Editing a helical minibinder against a gamma-glutamylcyclotransferase family protein

The surface covered by the binder was mostly loops and short stretches of helix, with exposed hydrophobic side chains set among charged ones. It belongs to a gamma-glutamylcyclotransferase family protein from Synechococcales, of which this sequence may be one domain. All structures and outcomes here were computed, not measured.

Target: MAGFNSSGDSDPQLVFVYGTLKRGMANHAQLAGTPCLGTAQLQGFSLYDLGPFPMAIATGDPQHRLEGELYAVSPQLLEQLDRFEGAPRLYQRQRQRLGDGRPVWLYVGQPRQVRHVQRIDSGRWLKPPPTSAPPGPGPSPGPKR

Starting binder: DEEEEEREIRRAIRRFLESKGVKYKSIKEDFREFMRQQGLDVEDMAREDVRARMFLKFIFLEFLEVLDELD

Computed backbone of the complex, before any changes:
């Protein structure tokens, strides 16, 4: 079969980010300079505070709202985000629809992962304000994985 | 190997949680204390680089799993 195929596997897909990937948050650089397309809300998700990062859990309850930002990412960037989020082992990438019907991806956890964790009732994760004292001598992180 | 290191991490978490007692209202503070005993500051790791953040996610989720097992 001859011919060129400019199929949709190179088309950007929408990703909804609600945590540390948001503008001004610690891991925003993982979006590789992709411009923010604006803010959005999803229904059916509760948000939990794990401390330095949050986790959304699918609930199916339309009164549970999750606030976030939209990005159009290439399939390659989407794979990089999967690796960053440890999907599917740590977070799962799940398909959802925006209020206008557009499909989006987001990274969610499982209920057991937040069983003992405080819910963020607003559905909006905010960077904690900086303190006037550092948490201690600036240790170098040493990841093993 | 990586499986052995994961087992050692889980054992260290279990020892910590057993000595501390399970306290659901202080999970985040207990995790910070565990990490501090390992020479690591949770807030600094969250702001450093992607490897530190991935490791932090892994350790915290293992911490929650061991906590759930002890419950």
């Amino acid at each position: 079969m001859a011919g060129f195929n400019s199929s949709g596997d190179s088309d950007p897909q929408l990703v909804f980010v609600y945590g540390t990937l948001k503008r001004g948050m610690a891991n925003h650089a993982q979006l590789a300079g992709t411009p923010c397309l604006g803010t959005a809300q999803l229904q059916g998700f509760s948000l939990y505070d794990l401390g330095p990062f949050p986790m959304a859990i699918a609930t199916g309850d339309p009164q549970h709202r999750l606030e976030g930002e939209l990005y159009a990412v290439s399939p390659q960037l989407l794979e990089q985000l999967d690796r960053f989020e440890g999907a599917p082992r740590l977070y799962q990438r799940q398909r959802q629809r925006l209020g206008d019907g557009r499909p989006v991806w987001l990274y969610v956890g499982q209920p057991r992962q937040v069983r003992h964790v405080q819910r963020i009732d607003s559905g909006r994760w905010l960077k904690p304000p900086p303190t006037s004292a550092p948490p201690g001598p600036g240790p170098s992180p040493g990841p093993k994985r | 190997d990586e499986e052995e290191e994961e087992r050692e991490i889980r054992r260290a978490i279990r020892r910590f949680l057993e000595s501390k007692g399970v306290k659901y209202k202080s999970i985040k503070e207990d995790f910070r204390e565990f990490m501090r005993q390992q020479g690591l500051d949770v807030e600094d790791m969250a702001r450093e680089d992607v490897r530190a953040r991935m490791f932090l996610k892994f350790i915290f989720l293992e911490f929650l799993e061991v906590l759930d097992e002890l419950d």

The 71-residue binder presented mainly its fourth helix to the target. Each step edited the best design so far, the parent sequence, and was compared with it.

The first step put isoleucine in place of Asp44, tyrosine in place of Phe55 and arginine in place of Leu64. Asp44 had no steady contact, while Phe55 lay against the target's Pro143 and Leu64 against its Val117. The predicted outcome was a loss of affinity. The variant could not be placed with confidence; a charge at a hydrophobic contact was one possible cause.

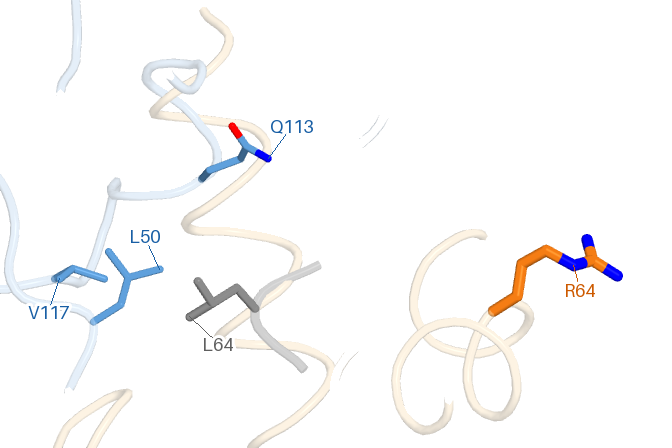
Arginine (orange) in place of Leu64 (gray), overlaid on the earlier pose, with the target's Leu50, Gln113 and Val117 (blue). Dashes in these pictures mark polar contacts in a single prediction; the discussion ignores those that don't recur across predictions.

Next came aspartate in place of Glu43, which had no lasting contact, and leucine in place of Ala46, which grazed the target's Ala26 and Pro52. This binder was predicted to bind more strongly and became the parent sequence. Leu46 rested on Pro52, and the pose shifted, bringing Leu61 against the target's Phe53 and Tyr91 while Leu64 left Val117. Better cover of the proline seemed the likely gain, though neither edit was tested alone.

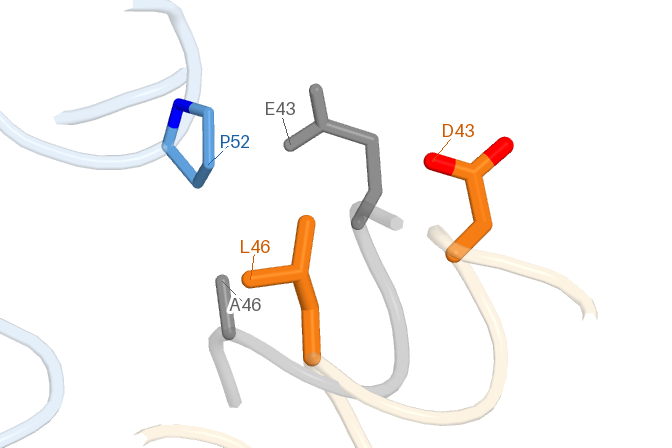
Leucine in place of Ala46 and aspartate in place of Glu43, with the target's Pro52.

Serine was then tried in place of Lys28, which formed a salt bridge and a backbone hydrogen bond with the target's Asp49 and lay along its Leu50. The change hurt predicted binding. Ser28 held no steady contact, so in this setting nothing seemed to make up for the lysine's interactions.

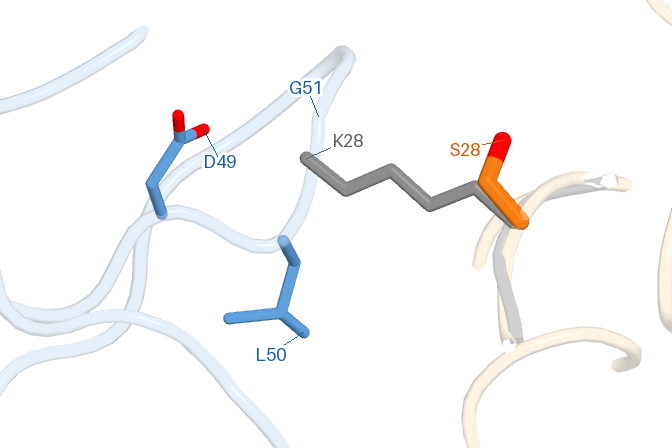
Serine in place of Lys28, with the target's Asp49, Leu50 and Gly51.

The fourth step put leucine in place of both Glu6, the salt-bridge partner of the target's Arg89, and Phe58, which leaned on its Leu90. The model suggested that this hindered recognition of the target. Both leucines touched the same partners, but the salt bridge was gone and Leu64 lost the target's Leu50. Either edit could have been responsible.

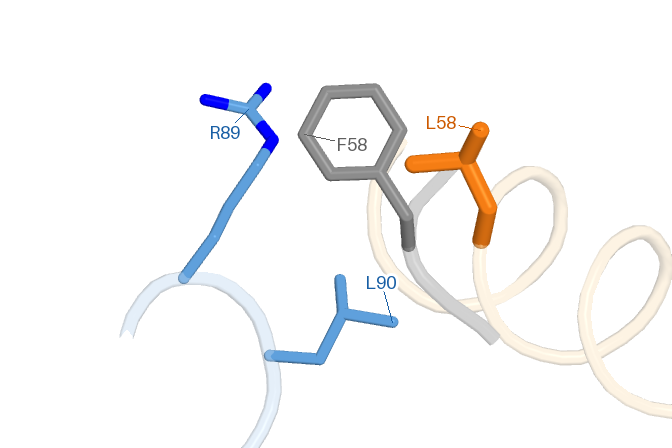
Leucine in place of Phe58, with the target's Arg89 and Leu90.

Arginine in place of Glu6 altered the partner of the target's Arg89 alone. The result was poorer predicted binding. Arg6 lay against Arg89, positive beside positive. Together with the leucine variant, this suggested that the negative charge was what mattered here.

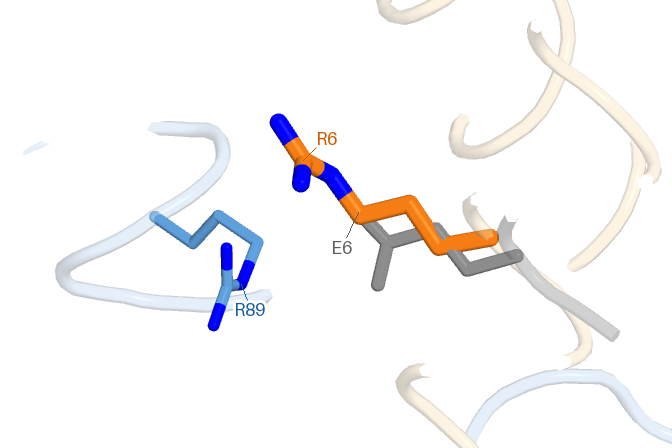
Arginine in place of Glu6, the old binder overlaid on the new pose, with the target's Arg89.

The following step put glutamine in place of Arg53, methionine in place of Phe58 and proline in place of Glu65. These had respectively hydrogen-bonded to the target's Asn27, touched its Leu90 and paired with its Arg112. The prediction was a large loss of affinity, and no reliable pose emerged. Proline was the natural suspect, since it both removes the charge and interrupts a helix's backbone hydrogen bonds.

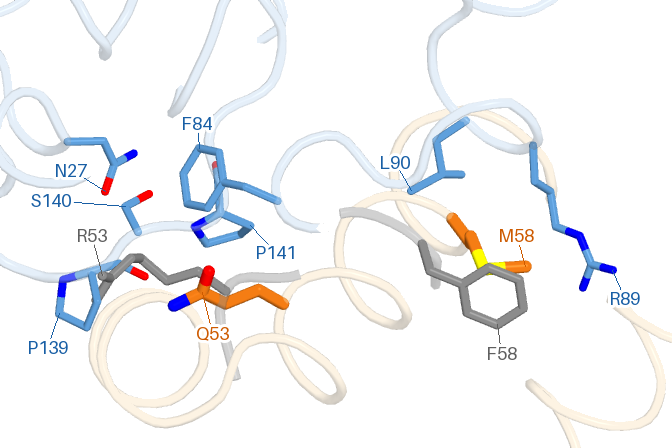
Methionine in place of Phe58 and glutamine in place of Arg53, with target residues including Asn27, Phe84, Arg89 and Leu90.

Lysine in place of Glu65 reversed the charge facing the target's Arg112. This binder was expected to bind more weakly than the parent sequence. Lys65 found no steady partner, and the target's His116 exchanged contact with the binder's Tyr24 for Leu67. The lost salt bridge probably explained the cost.

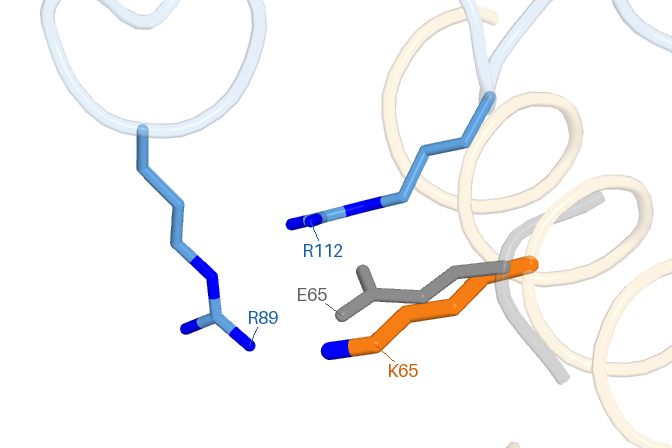
Lysine in place of Glu65, with the target's Arg89 and Arg112.

Glutamine in place of Arg53, the hydrogen-bond partner of the target's Asn27, was next combined with phenylalanine in place of Met54, which rested on its Phe84. The pair was unfavorable for modelled binding. Gln53 kept the hydrogen bond and Phe54 spread onto the target's Gly86 and Leu90, but Leu61 lost Tyr91. The ring may have disturbed neighboring packing, though its effect was not isolated.

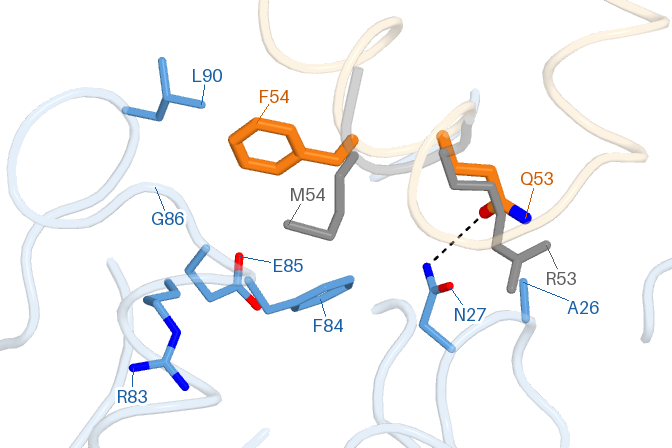
Phenylalanine in place of Met54 and glutamine in place of Arg53, with target residues including Asn27, Phe84, Gly86 and Leu90.

The ninth step put isoleucine in place of Leu61 and glycine in place of Glu65. Leu61 sat among the target's Phe53, Met55, Leu90 and Tyr91, and Glu65 paired with its Arg112. The model indicated severely impaired recognition, with no trustworthy placement. Glycine and beta-branched isoleucine both favor helix less than the residues they replaced, which may have compounded the loss of charge.

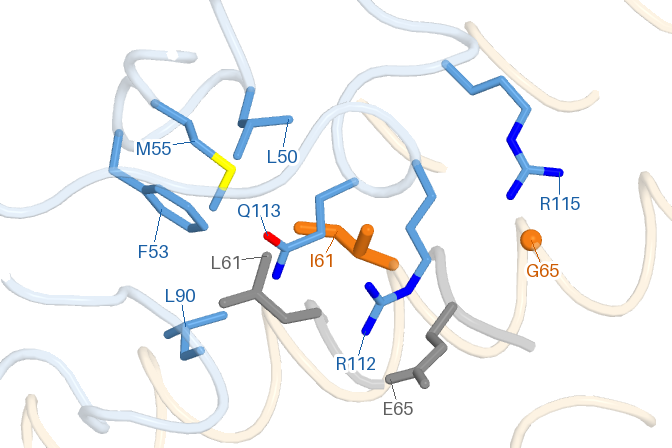
Isoleucine in place of Leu61 and glycine in place of Glu65, with target residues including Phe53, Met55, Leu90 and Arg112.

Then came threonine in place of Arg53 and tyrosine in place of Glu62, replacing a hydrogen-bond partner of the target's Asn27 and a salt-bridge partner of its Arg89. The upshot was much poorer predicted binding. The pose was too uncertain to read, so contacts could not show which edit was at fault.

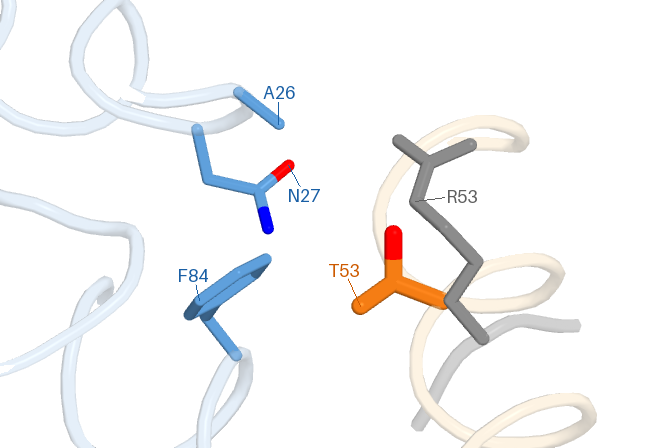
Threonine in place of Arg53, with the target's Ala26, Asn27 and Phe84.

Another step put leucine in place of Tyr24, proline in place of Arg47 and asparagine in place of Asp68. Tyr24 touched the target's His116, Arg47 had no regular partner, and Asp68 paired with the target's Arg115. The computed outcome was a loss of affinity. Leu24 kept His116, but Asn68 traded the salt bridge for a hydrogen bond to the backbone of the target's Arg112. Leu46 also left Pro52, perhaps because the adjacent proline distorted the binder's third helix.

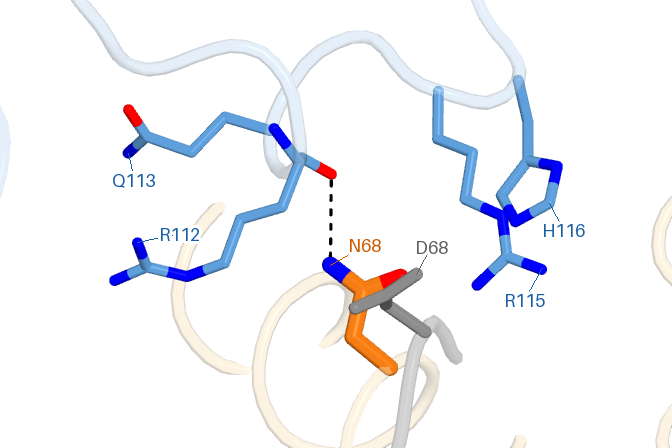
Asparagine in place of Asp68, with the target's Arg112, Gln113, Arg115 and His116.

Histidine in place of Arg53 and tyrosine in place of Phe58 altered the residues meeting the target's Asn27 and Leu90. This binder was modelled as weaker than the parent sequence. Both contacts survived and His53 reached the target's Phe84, but Leu61 lost the target's Phe53 and Tyr91, and Leu64 its Leu50. The new rings may have unsettled the helix's seating.

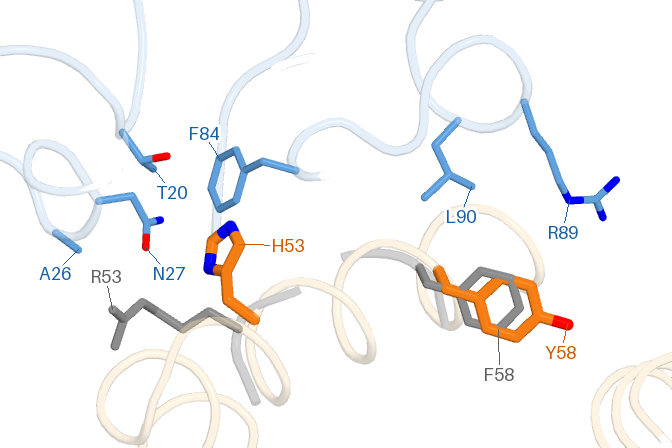
Histidine in place of Arg53 and tyrosine in place of Phe58, with target residues including Asn27, Phe84 and Leu90.

The thirteenth step put phenylalanine in place of Lys57 and serine in place of Glu62. Lys57 ran past the target's Phe53 and Tyr91 to pair with its Glu85, while Glu62 paired with its Arg89. The change badly hurt predicted binding and left no dependable pose. Lysine offers a greasy stem and a charged tip, a combination phenylalanine cannot supply, although the serine may have contributed.

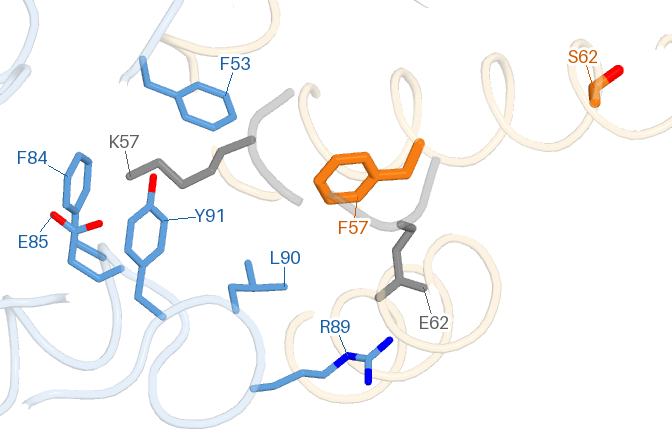
Phenylalanine in place of Lys57 and serine in place of Glu62, overlaid on the earlier pose, with target residues including Phe53, Glu85, Arg89 and Tyr91.

Methionine was then tried in place of Phe60, which lay on the target's Leu50 and Phe53. The model suggested enhanced recognition, and the edit was carried forward. Met60 kept both partners, while Lys28 reached the target's Gly51, Leu64 regained its Val117 and Asp71 hydrogen-bonded to its His116. The slimmer, flexible side chain probably let the binder settle more snugly.

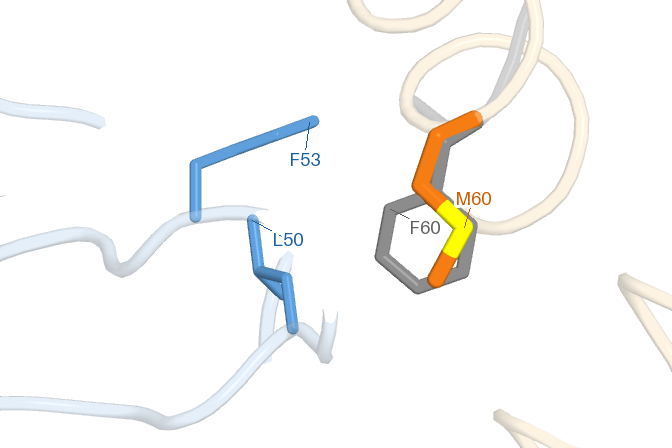
Methionine in place of Phe60, the old binder overlaid on the new pose, with the target's Leu50 and Phe53.

Next were asparagine in place of Arg53, serine in place of Phe58 and leucine in place of Glu62, whose target partners were Asn27, Leu90 and Arg89. The net result was improved predicted binding, and all three entered the parent sequence. Asn53 kept the hydrogen bond and touched the target's Phe84, and Val42 gained its Pro52. Yet Ser58 only brushed the target, Leu62 had no steady contact, and Leu61 lost the target's Met55 and Tyr91. The contacts did not explain the gain, but Glu62's salt bridge appeared dispensable.

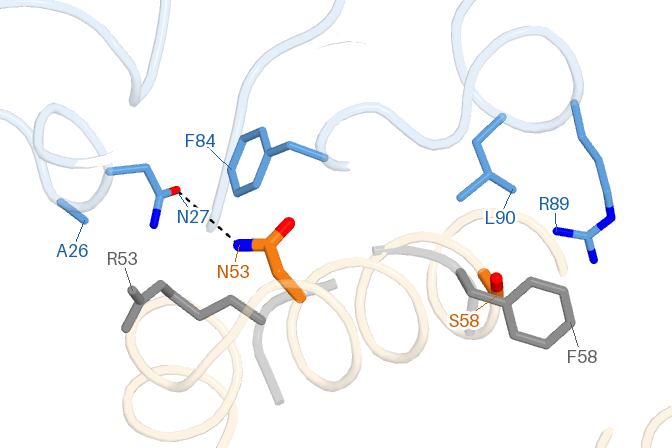
Asparagine in place of Arg53 and serine in place of Phe58, with target residues including Asn27, Phe84 and Leu90.

The sixteenth step put valine in place of Ile27, serine in place of Lys28 and alanine in place of Leu61. On the target, Ile27 touched His116 and Val117, Lys28 paired with Asp49 and lay along Leu50 and Gly51, and Leu61 touched Leu90. The predicted outcome was a gain of affinity, and the edits were kept. Val27 retained its partners and added a backbone-to-backbone hydrogen bond with His116, Ala61 met Arg89 and Leu90, and Arg47 bonded to the backbone of the target's Thr131. Ser28 made only glancing contact and had been unfavorable alone in an earlier parent sequence. Perhaps trimming these side chains together allowed a closer approach that outweighed the lost salt bridge.

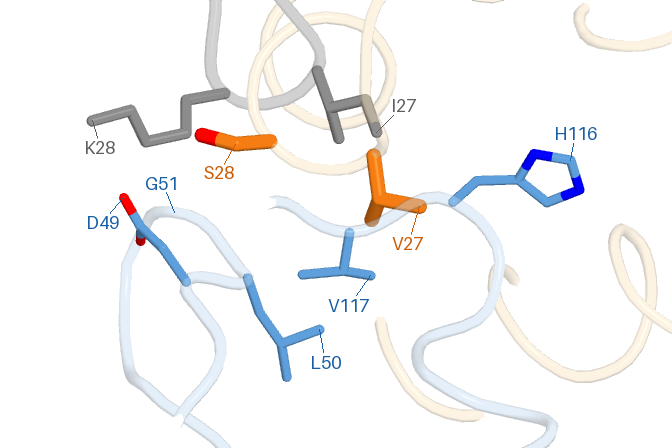
Serine in place of Lys28 and valine in place of Ile27, with the target's Asp49, Leu50, Gly51, His116 and Val117.

Isoleucine in place of Val22, which had no steady contact, was combined with glutamate in place of Asp68, which paired with the target's Arg112 and Arg115. This binder was predicted to bind about as strongly as the parent sequence, which stayed unchanged. Ile22 found no partner, and Glu68 held Arg112 but not Arg115, suggesting that either acid could serve.

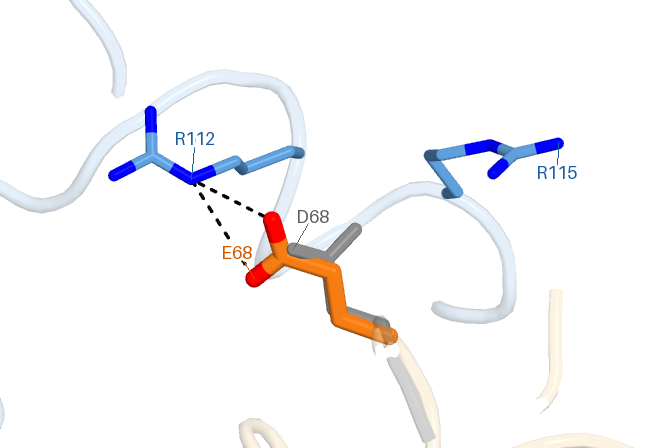
Glutamate in place of Asp68, with the target's Arg112 and Arg115.

Arginine was then tried in place of Leu62, which skimmed the target's Arg89. The change was roughly neutral for predicted binding and was not kept. Arg62 lay against Arg89 despite the like charge, so this position seemed more forgiving than Glu6.

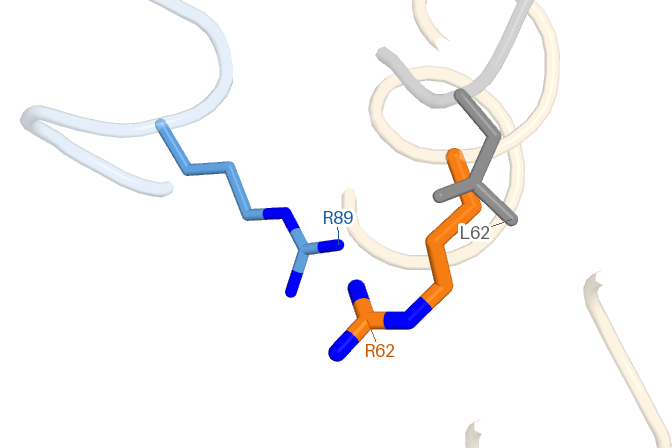
Arginine in place of Leu62, with the target's Arg89.

The best design came from the sixteenth step, with a confidently modelled interface and far better predicted binding than the start. It carried Val27, Ser28, Asp43, Leu46, Asn53, Ser58, Met60, Ala61 and Leu62.

Final binder: DEEEEEREIRRAIRRFLESKGVKYKSVSEDFREFMRQQGLDVDDMLREDVRANMFLKSIMALFLEVLDELD

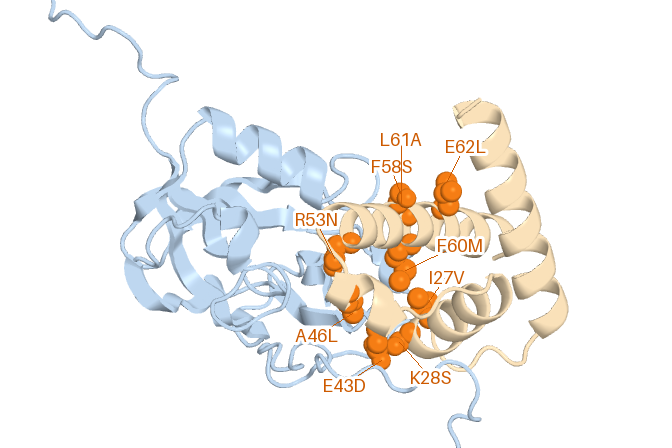
The final complex, with the target pale blue, the binder pale orange and side chains differing from the start as orange spheres.

The predictions favored hydrophobic cover of the target's Leu50, Pro52 and Phe53, supplied by the binder's Phe31, Val42, Leu46, Met60 and Leu64, and of its Phe84 by Val50 and Met54. Fit appeared to matter more than bulk: methionine beat phenylalanine at binder position 60, and small residues at 27, 28, 58 and 61 succeeded in combination. The best model also had Asn53 hydrogen-bonded to the target's Asn27, Val27 to the backbone of its His116, and Lys57 reaching across hydrophobic residues to its Glu85.

Around that core, the predictions favored acids at binder positions 6, 65 and 68, facing the target's Arg89, Arg112 and Arg115, while position 62 could do without one. They argued against positive charge at 6 or 65 and, less certainly because other edits came along, against arginine at 64, aromatic rings at 54 or 57, and proline or glycine within the contacting helices.